The target is a DUF6894 domain-containing protein from Mesorhizobium.

Target sequence: MSRYFFDLRDESGSLQEDPEGQEFSDLASAEENAMASAKEILAEELLHGRPLRTGLTFEIFDENRNLVLRFPFALAAEKAGAPP

Starting nanobody, numbered sequentially along its chain: DVQLVESGGGLVQPGGSLRLSCAASGRSVSLYTMGWFRQAPGKAREFVVAIDWDGFTYDAVSLEGRFTISRDNAKNTVYLQINSLRPEDTAVYYCASGRGLYVDPEHLGADFDYWGQGTLVTVSS

In silico complex, binder last:
């Protein structure tokens, strides 16, 4: 298990840091969670009639603050064939 | 189907420069991560440089900034500029495309699902 931090970057370059992080068995599991989390955020925006923030990116860091993964919300918003 | 066609390889002298091209079809270079890898004789394929969907670039630290990626969205083409060429840069250079979500060296190749056939760069000794 390794701890990963899901910082949220918007199109303007503003960063919202994840202060707690979350443990995953490997980086692939963290990626799966990023997909699920991005889909959930976009779904809530849709349900409440808000603009979908598909320009967001998760910047995922390990415990040593190394950037290990960049996950674009646009990937979660893709039409047919969106990854699980 | 997605195709990536590299060109621009050849024989160059040490200290010289070379620009490689990767013409893509079936996938927009502006919507995916595009990257360059290389494989020297007898070695594992290694990451060189990549550019992602929003223009963020990342490169192999060991290559000391001598390798620069760029793209021309109108031509659907990415480029690799290689400067200060050394004999150890001799390799087949591959263009790759995919989500490229991982940025750490141990995982970089996992999210590239399309690869070109490569172009040979030879640096005379």
């Amino acid at each position: 298990m390794s701890r990963y931090f899901f910082d949220l970057r918007d199109e303007s370059g503003s960063l919202q840091e994840d202060p707690e992080g979350q443990e995953f068995s490997d980086l692939a599991s963290a990626e799966e969670n990023a997909m699920a989390s991005a889909k959930e955020i976009l779904a809530e925006e849709l349900l409440h009639g808000r603009p979908l923030r598909t320009g967001l990116t998760f910047e995922i860091f390990d415990e040593n603050r190394n950037l290990v993964l960049r996950f674009p919300f646009a990937l979660a918003a893709e039409k047919a064939g969106a990854p699980p | 189907d997605v195709q990536l066609v590299e060109s621009g390889g050849g024989l160059v002298q040490p200290g010289g420069s070379l620009r490689l091209s990767c013409a893509a079809s079936g996938r927009s270079v502006s919507l995916y991560t595009m990257g360059w890898f290389r494989q020297a004789p007898g070695k594992a394929r290694e990451f060189v440089v990549a550019i992602d969907w929003d223009g963020f670039t990342y490169d192999a630290v060991s290559l000391e900034g001598r390798f620069t990626i760029s793209r021309d969205n109108a031509k659907n083409t990415v480029y690799l500029q290689i400067n200060s060429l050394r004999p150890e840069d001799t390799a087949v250079y591959y263009c790759a495309s995919g989500r490229g979500l991982y940025v750490d060296p141990e995982h970089l190749g996992a999210d590239f699902d399309y690869w070109g056939q490569g172009t040979l760069v030879t640096v005379s000794s």

Every structure and outcome here is computed, and none is measured.

Trial 1. What happens to binding in the nanobody's Arg99→Lys variant?

Result: It is predicted to go down. In the starting design, Arg99 in CDR3 forms a salt bridge with target Glu31 and rests against target Leu75. Lysine keeps the charge, yet the variant has no reliable pose, suggesting that arginine's reach or guanidinium group matters here.

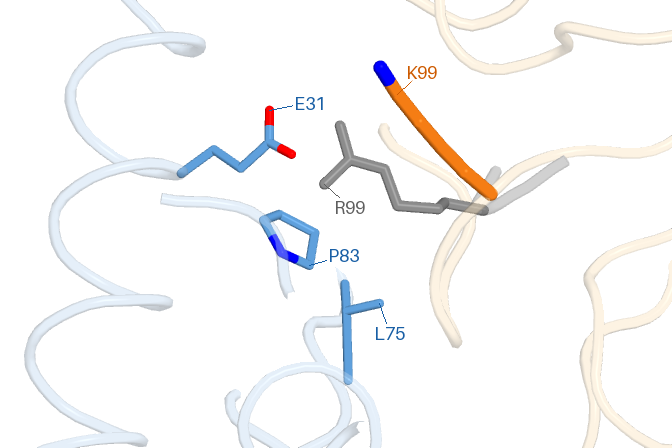
Arg99→Lys laid onto the earlier pose, with the old side chain gray, the new one orange, and target Glu31, Leu75 and Pro83 blue. The close-ups each come from a single predicted structure, whose polar contacts are dashed; the text goes by what most predictions agree on, which may be fewer bonds.

Trial 2. Does Leu101→Phe raise binding?

Result: It doesn't; it lowers predicted binding. Leu101 in CDR3 nestles among target Glu31, Leu69, Phe71, Pro72 and Leu75, and its backbone hydrogen-bonds to that of target Arg70. The variant cannot be placed with confidence, perhaps because a rigid ring fits this site poorly.

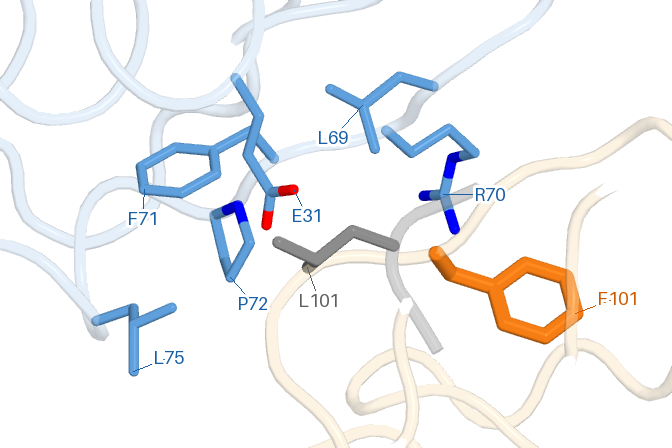
Leu101→Phe among target Glu31, Leu69, Arg70, Phe71, Pro72 and Leu75.

Trial 3. Is Leu31→Lys a gain, a loss or neutral for binding?

Result: A large predicted gain. Binder position 31, in CDR1, makes no lasting contact with the target as either leucine or lysine, so the contacts do not explain the improvement. This variant replaces the starting design as the running best.

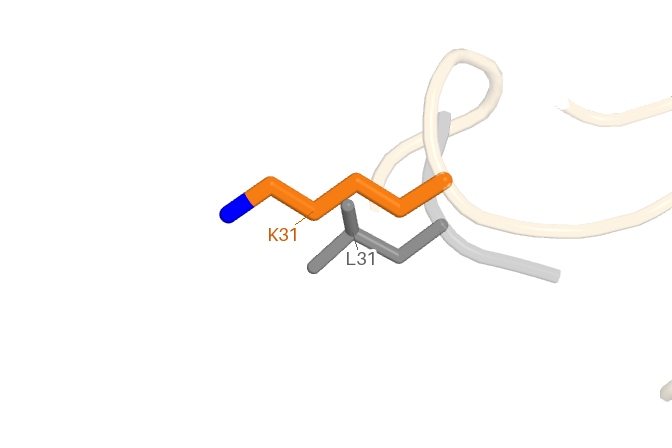
Leu31→Lys, with no target residue near enough to be drawn.

Trial 4. With Lys31 in the binder, does Arg99→Lys give the target a stronger partner than the running best?

Result: No, a much weaker one is predicted. Binder Arg99 still pairs with target Glu31 in the running best, and lysine again leaves the pose uncertain. Positive charge alone seems insufficient to preserve this pairing.

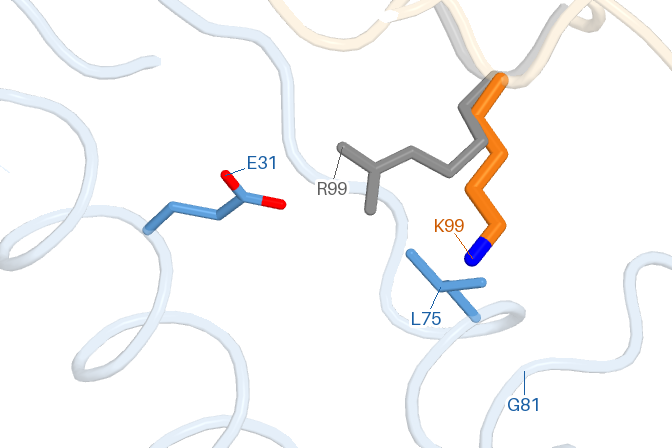
Arg99→Lys near target Glu31, Leu75 and Gly81.

Trial 5. How does binding respond to Trp53→Leu?

Result: It is expected to fall sharply. Trp53 in CDR2 lies against target Arg70 and Pro72, whereas the leucine variant finds no dependable pose. A broad aromatic face suits both arginine and proline, and a smaller aliphatic group probably cannot replace it.

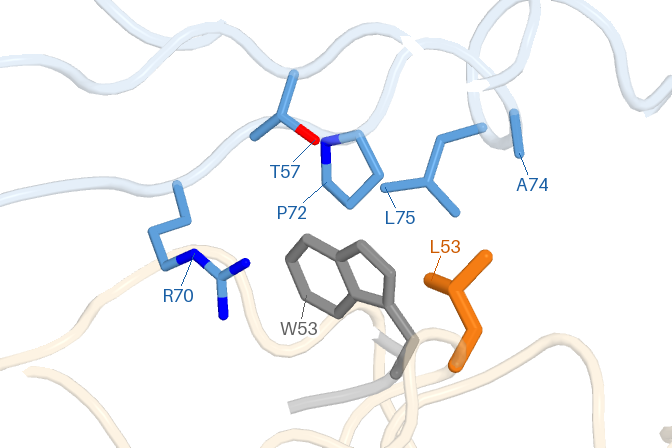
Trp53→Leu beside target Thr57, Arg70 and Pro72.

Trial 6. Does Leu101→Asp improve binding?

Result: It doesn't; predicted binding drops steeply. The binder's leucine touches target Glu31, Phe71, Pro72 and Leu75, and no convincing complex emerges with aspartate. A carboxylate would sit among nonpolar groups and beside another acid, a plausible double penalty.

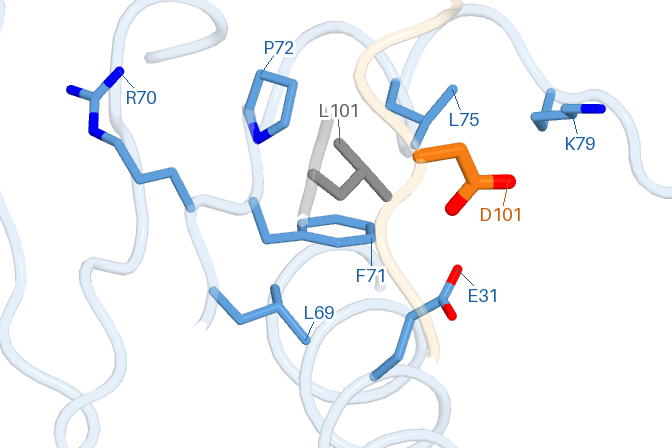
Leu101→Asp laid onto the earlier pose, among target Glu31, Phe71, Pro72 and Leu75.

Trial 7. Should Asp52→Asn be labelled a gain, a loss or neutral?

Result: A large loss in modelled binding. Asp52 in CDR2 forms a salt bridge with target Arg70. Asparagine is nearly the same size but neutral, and the variant's placement is unreliable, which points to the charge as the important feature.

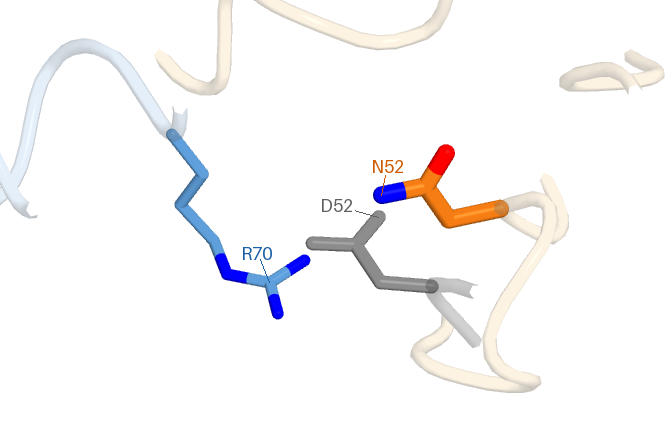
Asp52→Asn next to target Arg70.

Trial 8. Does Arg99→Lys + Ala110→Lys make a stronger partner than the running best?

Result: No, it is computed to be far weaker. Binder position 99 gives up its salt bridge with target Glu31, and its lysine lies near target Lys79, where like charges may repel. Position 110, also in CDR3, has no stable contact before or after. The drop resembles that for Arg99→Lys alone, and the effect of Ala110→Lys is not isolated.

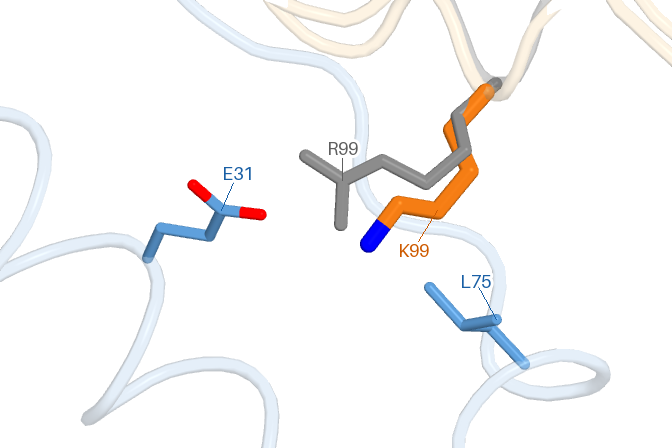
The Arg99→Lys substitution with target Glu31 and Leu75.

Trial 9. What happens to binding with Asp54→Arg?

Result: It is predicted to go down a long way. Asp54 in CDR2 joins binder Asp52 in pairing with target Arg70. Reversing the charge leaves no trustworthy pose, probably because attraction turns into repulsion.

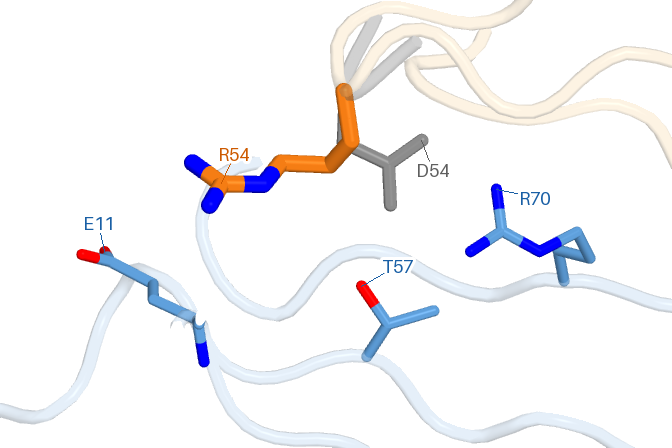
Asp54→Arg laid onto the earlier pose, near target Glu11, Thr57 and Arg70.

Trial 10. Does Val103→Ala raise binding?

Result: It doesn't; modelled binding is lower. Val103 in CDR3 contacts target Leu67, Val68 and Arg70 and shares a backbone hydrogen bond with Val68. Alanine keeps all of this except the Arg70 contact, so valine's extra methyl groups appear to supply useful packing.

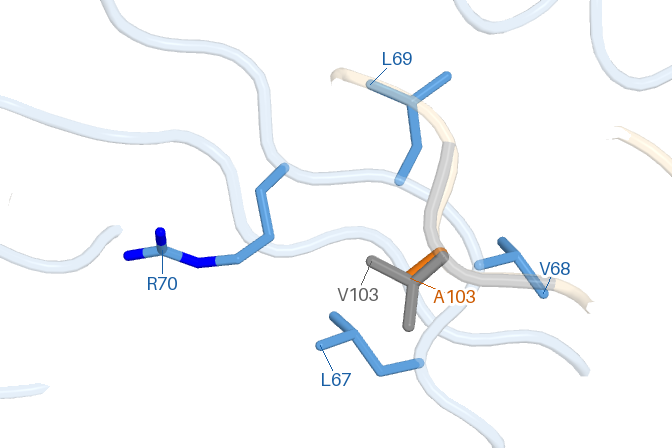
Val103→Ala alongside target Leu67, Val68, Leu69 and Arg70.

Trial 11. In the binder carrying Lys31, is Leu101→Phe a gain, a loss or neutral?

Result: A large predicted loss. Phenylalanine keeps the backbone hydrogen bond to target Arg70 but trades contact with target Phe71 for target Leu69, which binder Val103 now touches too. Meanwhile, binder Arg99 loses its salt bridge with target Glu31. The bulkier ring may shift CDR3 at that pairing's expense.

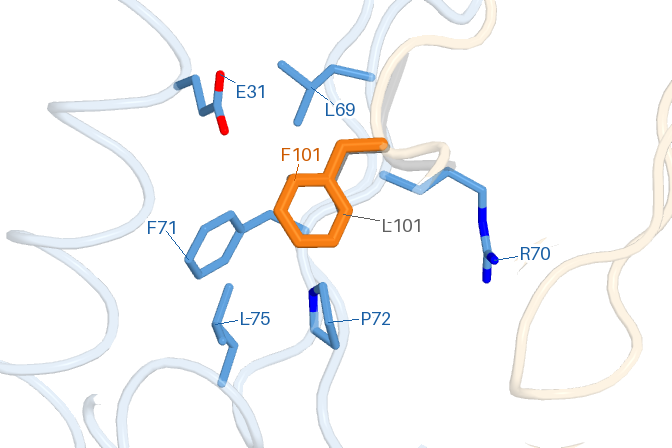
Leu101→Phe with target Glu31, Leu69, Arg70 and Phe71.

Trial 12. Does Gly100→Arg + Asp111→Ser give the target a stronger partner?

Result: Yes, a stronger partner is predicted. In CDR3, Gly100 has no persistent contact, but Arg100 forms a salt bridge with target Glu31 and leans on target Leu69. Binder position 111 makes no steady contact either way.

The neighbours adjust. Binder Arg99 releases target Glu31 and meets target Leu75, binder Leu101 loses its packing with target Glu31 and Phe71, and binder Trp53 gains a hydrogen bond to target Thr57 and contact with Phe71. The new arginine is a plausible cause of the gain, but neither substitution is tested alone. Both join Lys31 in the running best.

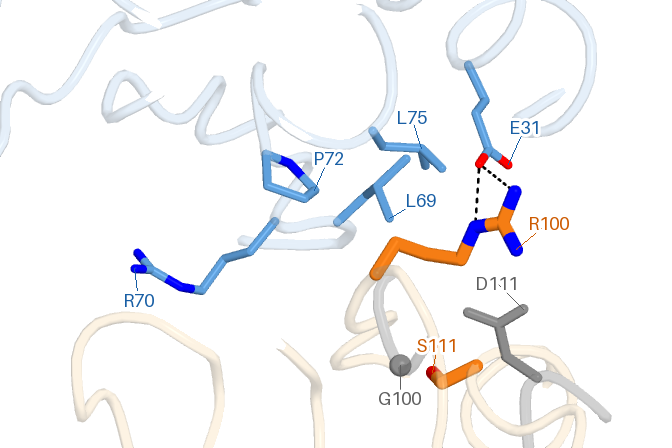
Gly100→Arg + Asp111→Ser, with target Glu31, Leu69 and Leu75.

Trial 13. What does Tyr32→Phe + Leu101→Arg do to binding?

Result: It is expected to weaken greatly. Tyr32 in CDR1 only grazes target Glu78, while binder Leu101 holds the backbone of target Arg70. The variant has no well-defined pose. A long, charged side chain at 101 may disturb that backbone pairing, though the two substitutions cannot be separated.

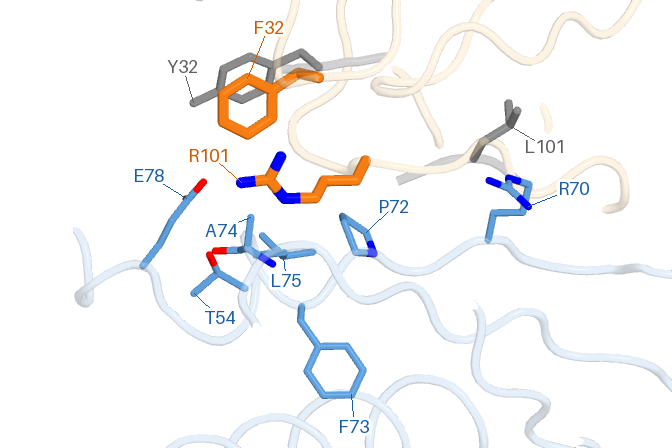
Tyr32→Phe + Leu101→Arg laid onto the earlier pose, near target Arg70, Pro72, Leu75 and Glu78.

Trial 14. Does Arg99→Val increase binding?

Result: It doesn't; predicted binding is about flat. Binder Arg99 now touches target Leu75 and pairs with target Glu78, and valine keeps only the nonpolar contact. The contrast with the lysine trials may arise because binder Arg100 has taken over target Glu31, making arginine at 99 dispensable. The running best keeps Arg99.

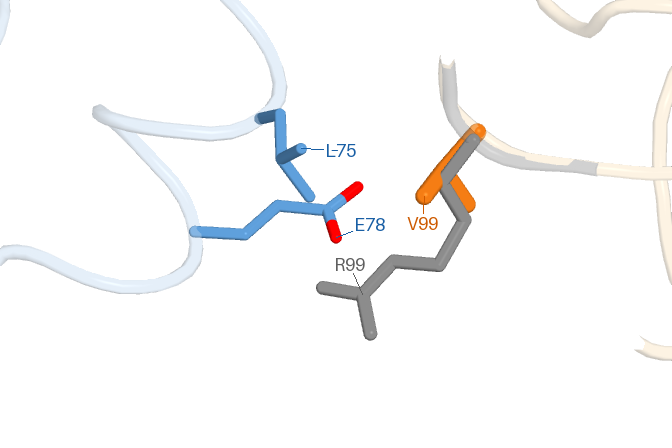
Arg99→Val beside target Leu75 and Glu78.

Trial 15. Does Leu101→Met + Tyr102→Phe count as a gain, a loss or neutral?

Result: A large loss in computed binding. Binder Met101 retains the backbone hydrogen bond to target Arg70. Its CDR3 neighbour Phe102 still contacts target Leu27, Glu31 and Leu69, but lacks tyrosine's hydroxyl and loses the hydrogen bond to Glu31. Binder Phe56 also parts from target Leu67. The missing hydroxyl may matter, but methionine could contribute too.

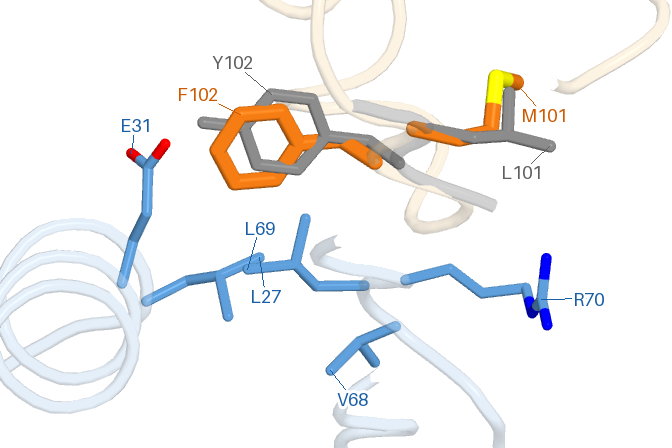
Leu101→Met + Tyr102→Phe with target Leu27, Glu31, Leu69 and Arg70.

Trial 16. Is the Val103→Ala + Asp104→Asn variant a stronger partner than the running best?

Result: No, it is predicted to be weaker. Binder Ala103 keeps valine's contacts with target Leu67 and Val68, including the backbone hydrogen bond. Binder position 104 merely brushes target Leu27 and Val68 in either form, and binder Leu101 gains packing against target Arg70. These contacts do not explain the decline, although it agrees with the earlier result for Val103→Ala alone.

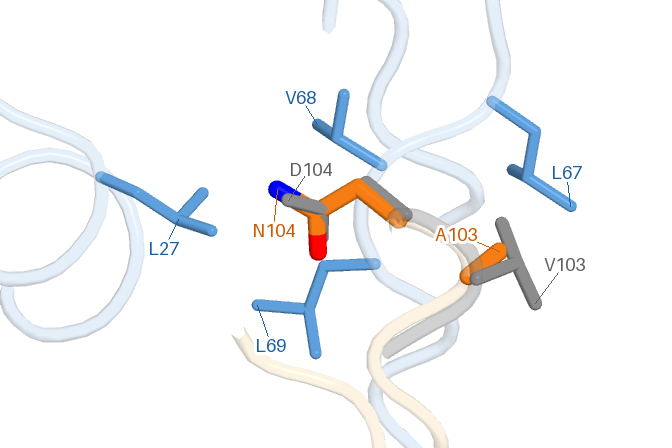
Val103→Ala + Asp104→Asn near target Leu27, Leu67, Val68 and Leu69.

Trial 17. What happens to binding in the Leu101→Tyr + Val103→Asp variant?

Result: It is predicted to drop sharply. Binder Leu101 and Val103 hydrogen-bond to the backbone of a target strand, at Arg70 and Val68 respectively, and the variant cannot be positioned reliably. A bulky ring at 101, a charge against nonpolar residues at 103, or both could be responsible.

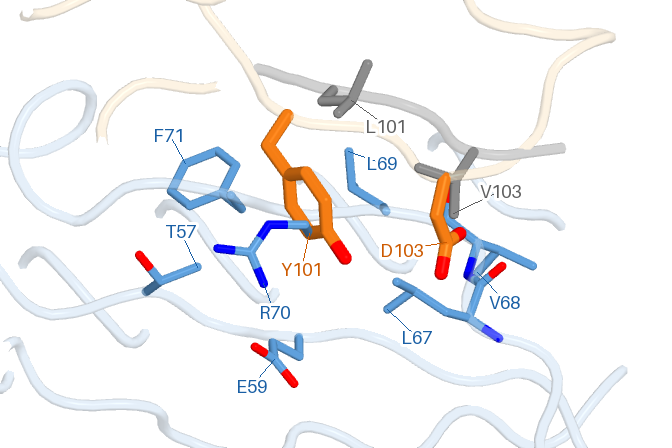
Leu101→Tyr + Val103→Asp laid onto the earlier pose, along target Leu67, Val68, Leu69, Arg70 and Phe71.

The overall best design carries Leu31→Lys + Gly100→Arg + Asp111→Ser. It has a confidently modelled interface and is predicted to bind far better than the starting nanobody.

Final sequence: DVQLVESGGGLVQPGGSLRLSCAASGRSVSKYTMGWFRQAPGKAREFVVAIDWDGFTYDAVSLEGRFTISRDNAKNTVYLQINSLRPEDTAVYYCASGRRLYVDPEHLGASFDYWGQGTLVTVSS

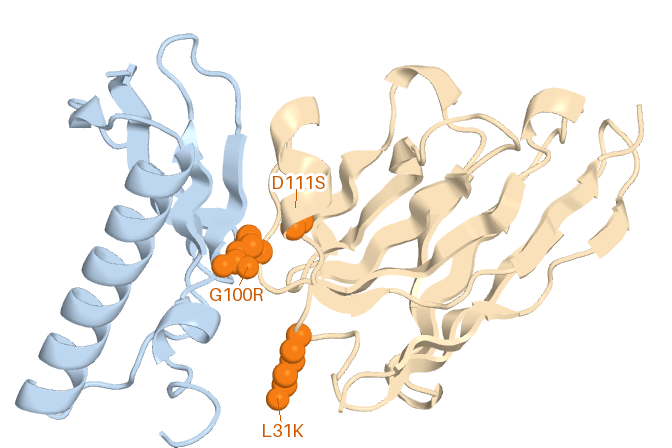
The final complex, with the target pale blue, the binder pale orange and the side chains that differ from the start as orange spheres.

The predictions favor a binder whose CDR3 pairs with the target strand at Val68 and Arg70, using branched nonpolar residues: leucine at 101 and valine at 103. In CDR2, they favor acids at 52 and 54 and tryptophan at 53 around target Arg70, with binder Phe56 lying against that arginine and target Leu67.

Target Glu31 appears to want an arginine partner, supplied from binder position 100 in the best design, and probably a hydrogen bond from binder Tyr102. With that arginine present, binder position 99 tolerates valine. Lysine at binder position 31 is strongly favored for reasons the contacts do not reveal, while Ser111 is supported only together with Arg100.

In the binder, the predictions argue against neutralizing or reversing the CDR2 acids, shrinking Trp53 or Val103, placing rings or charges at 101, and using lysine at 99 when that position is the salt-bridge partner of target Glu31.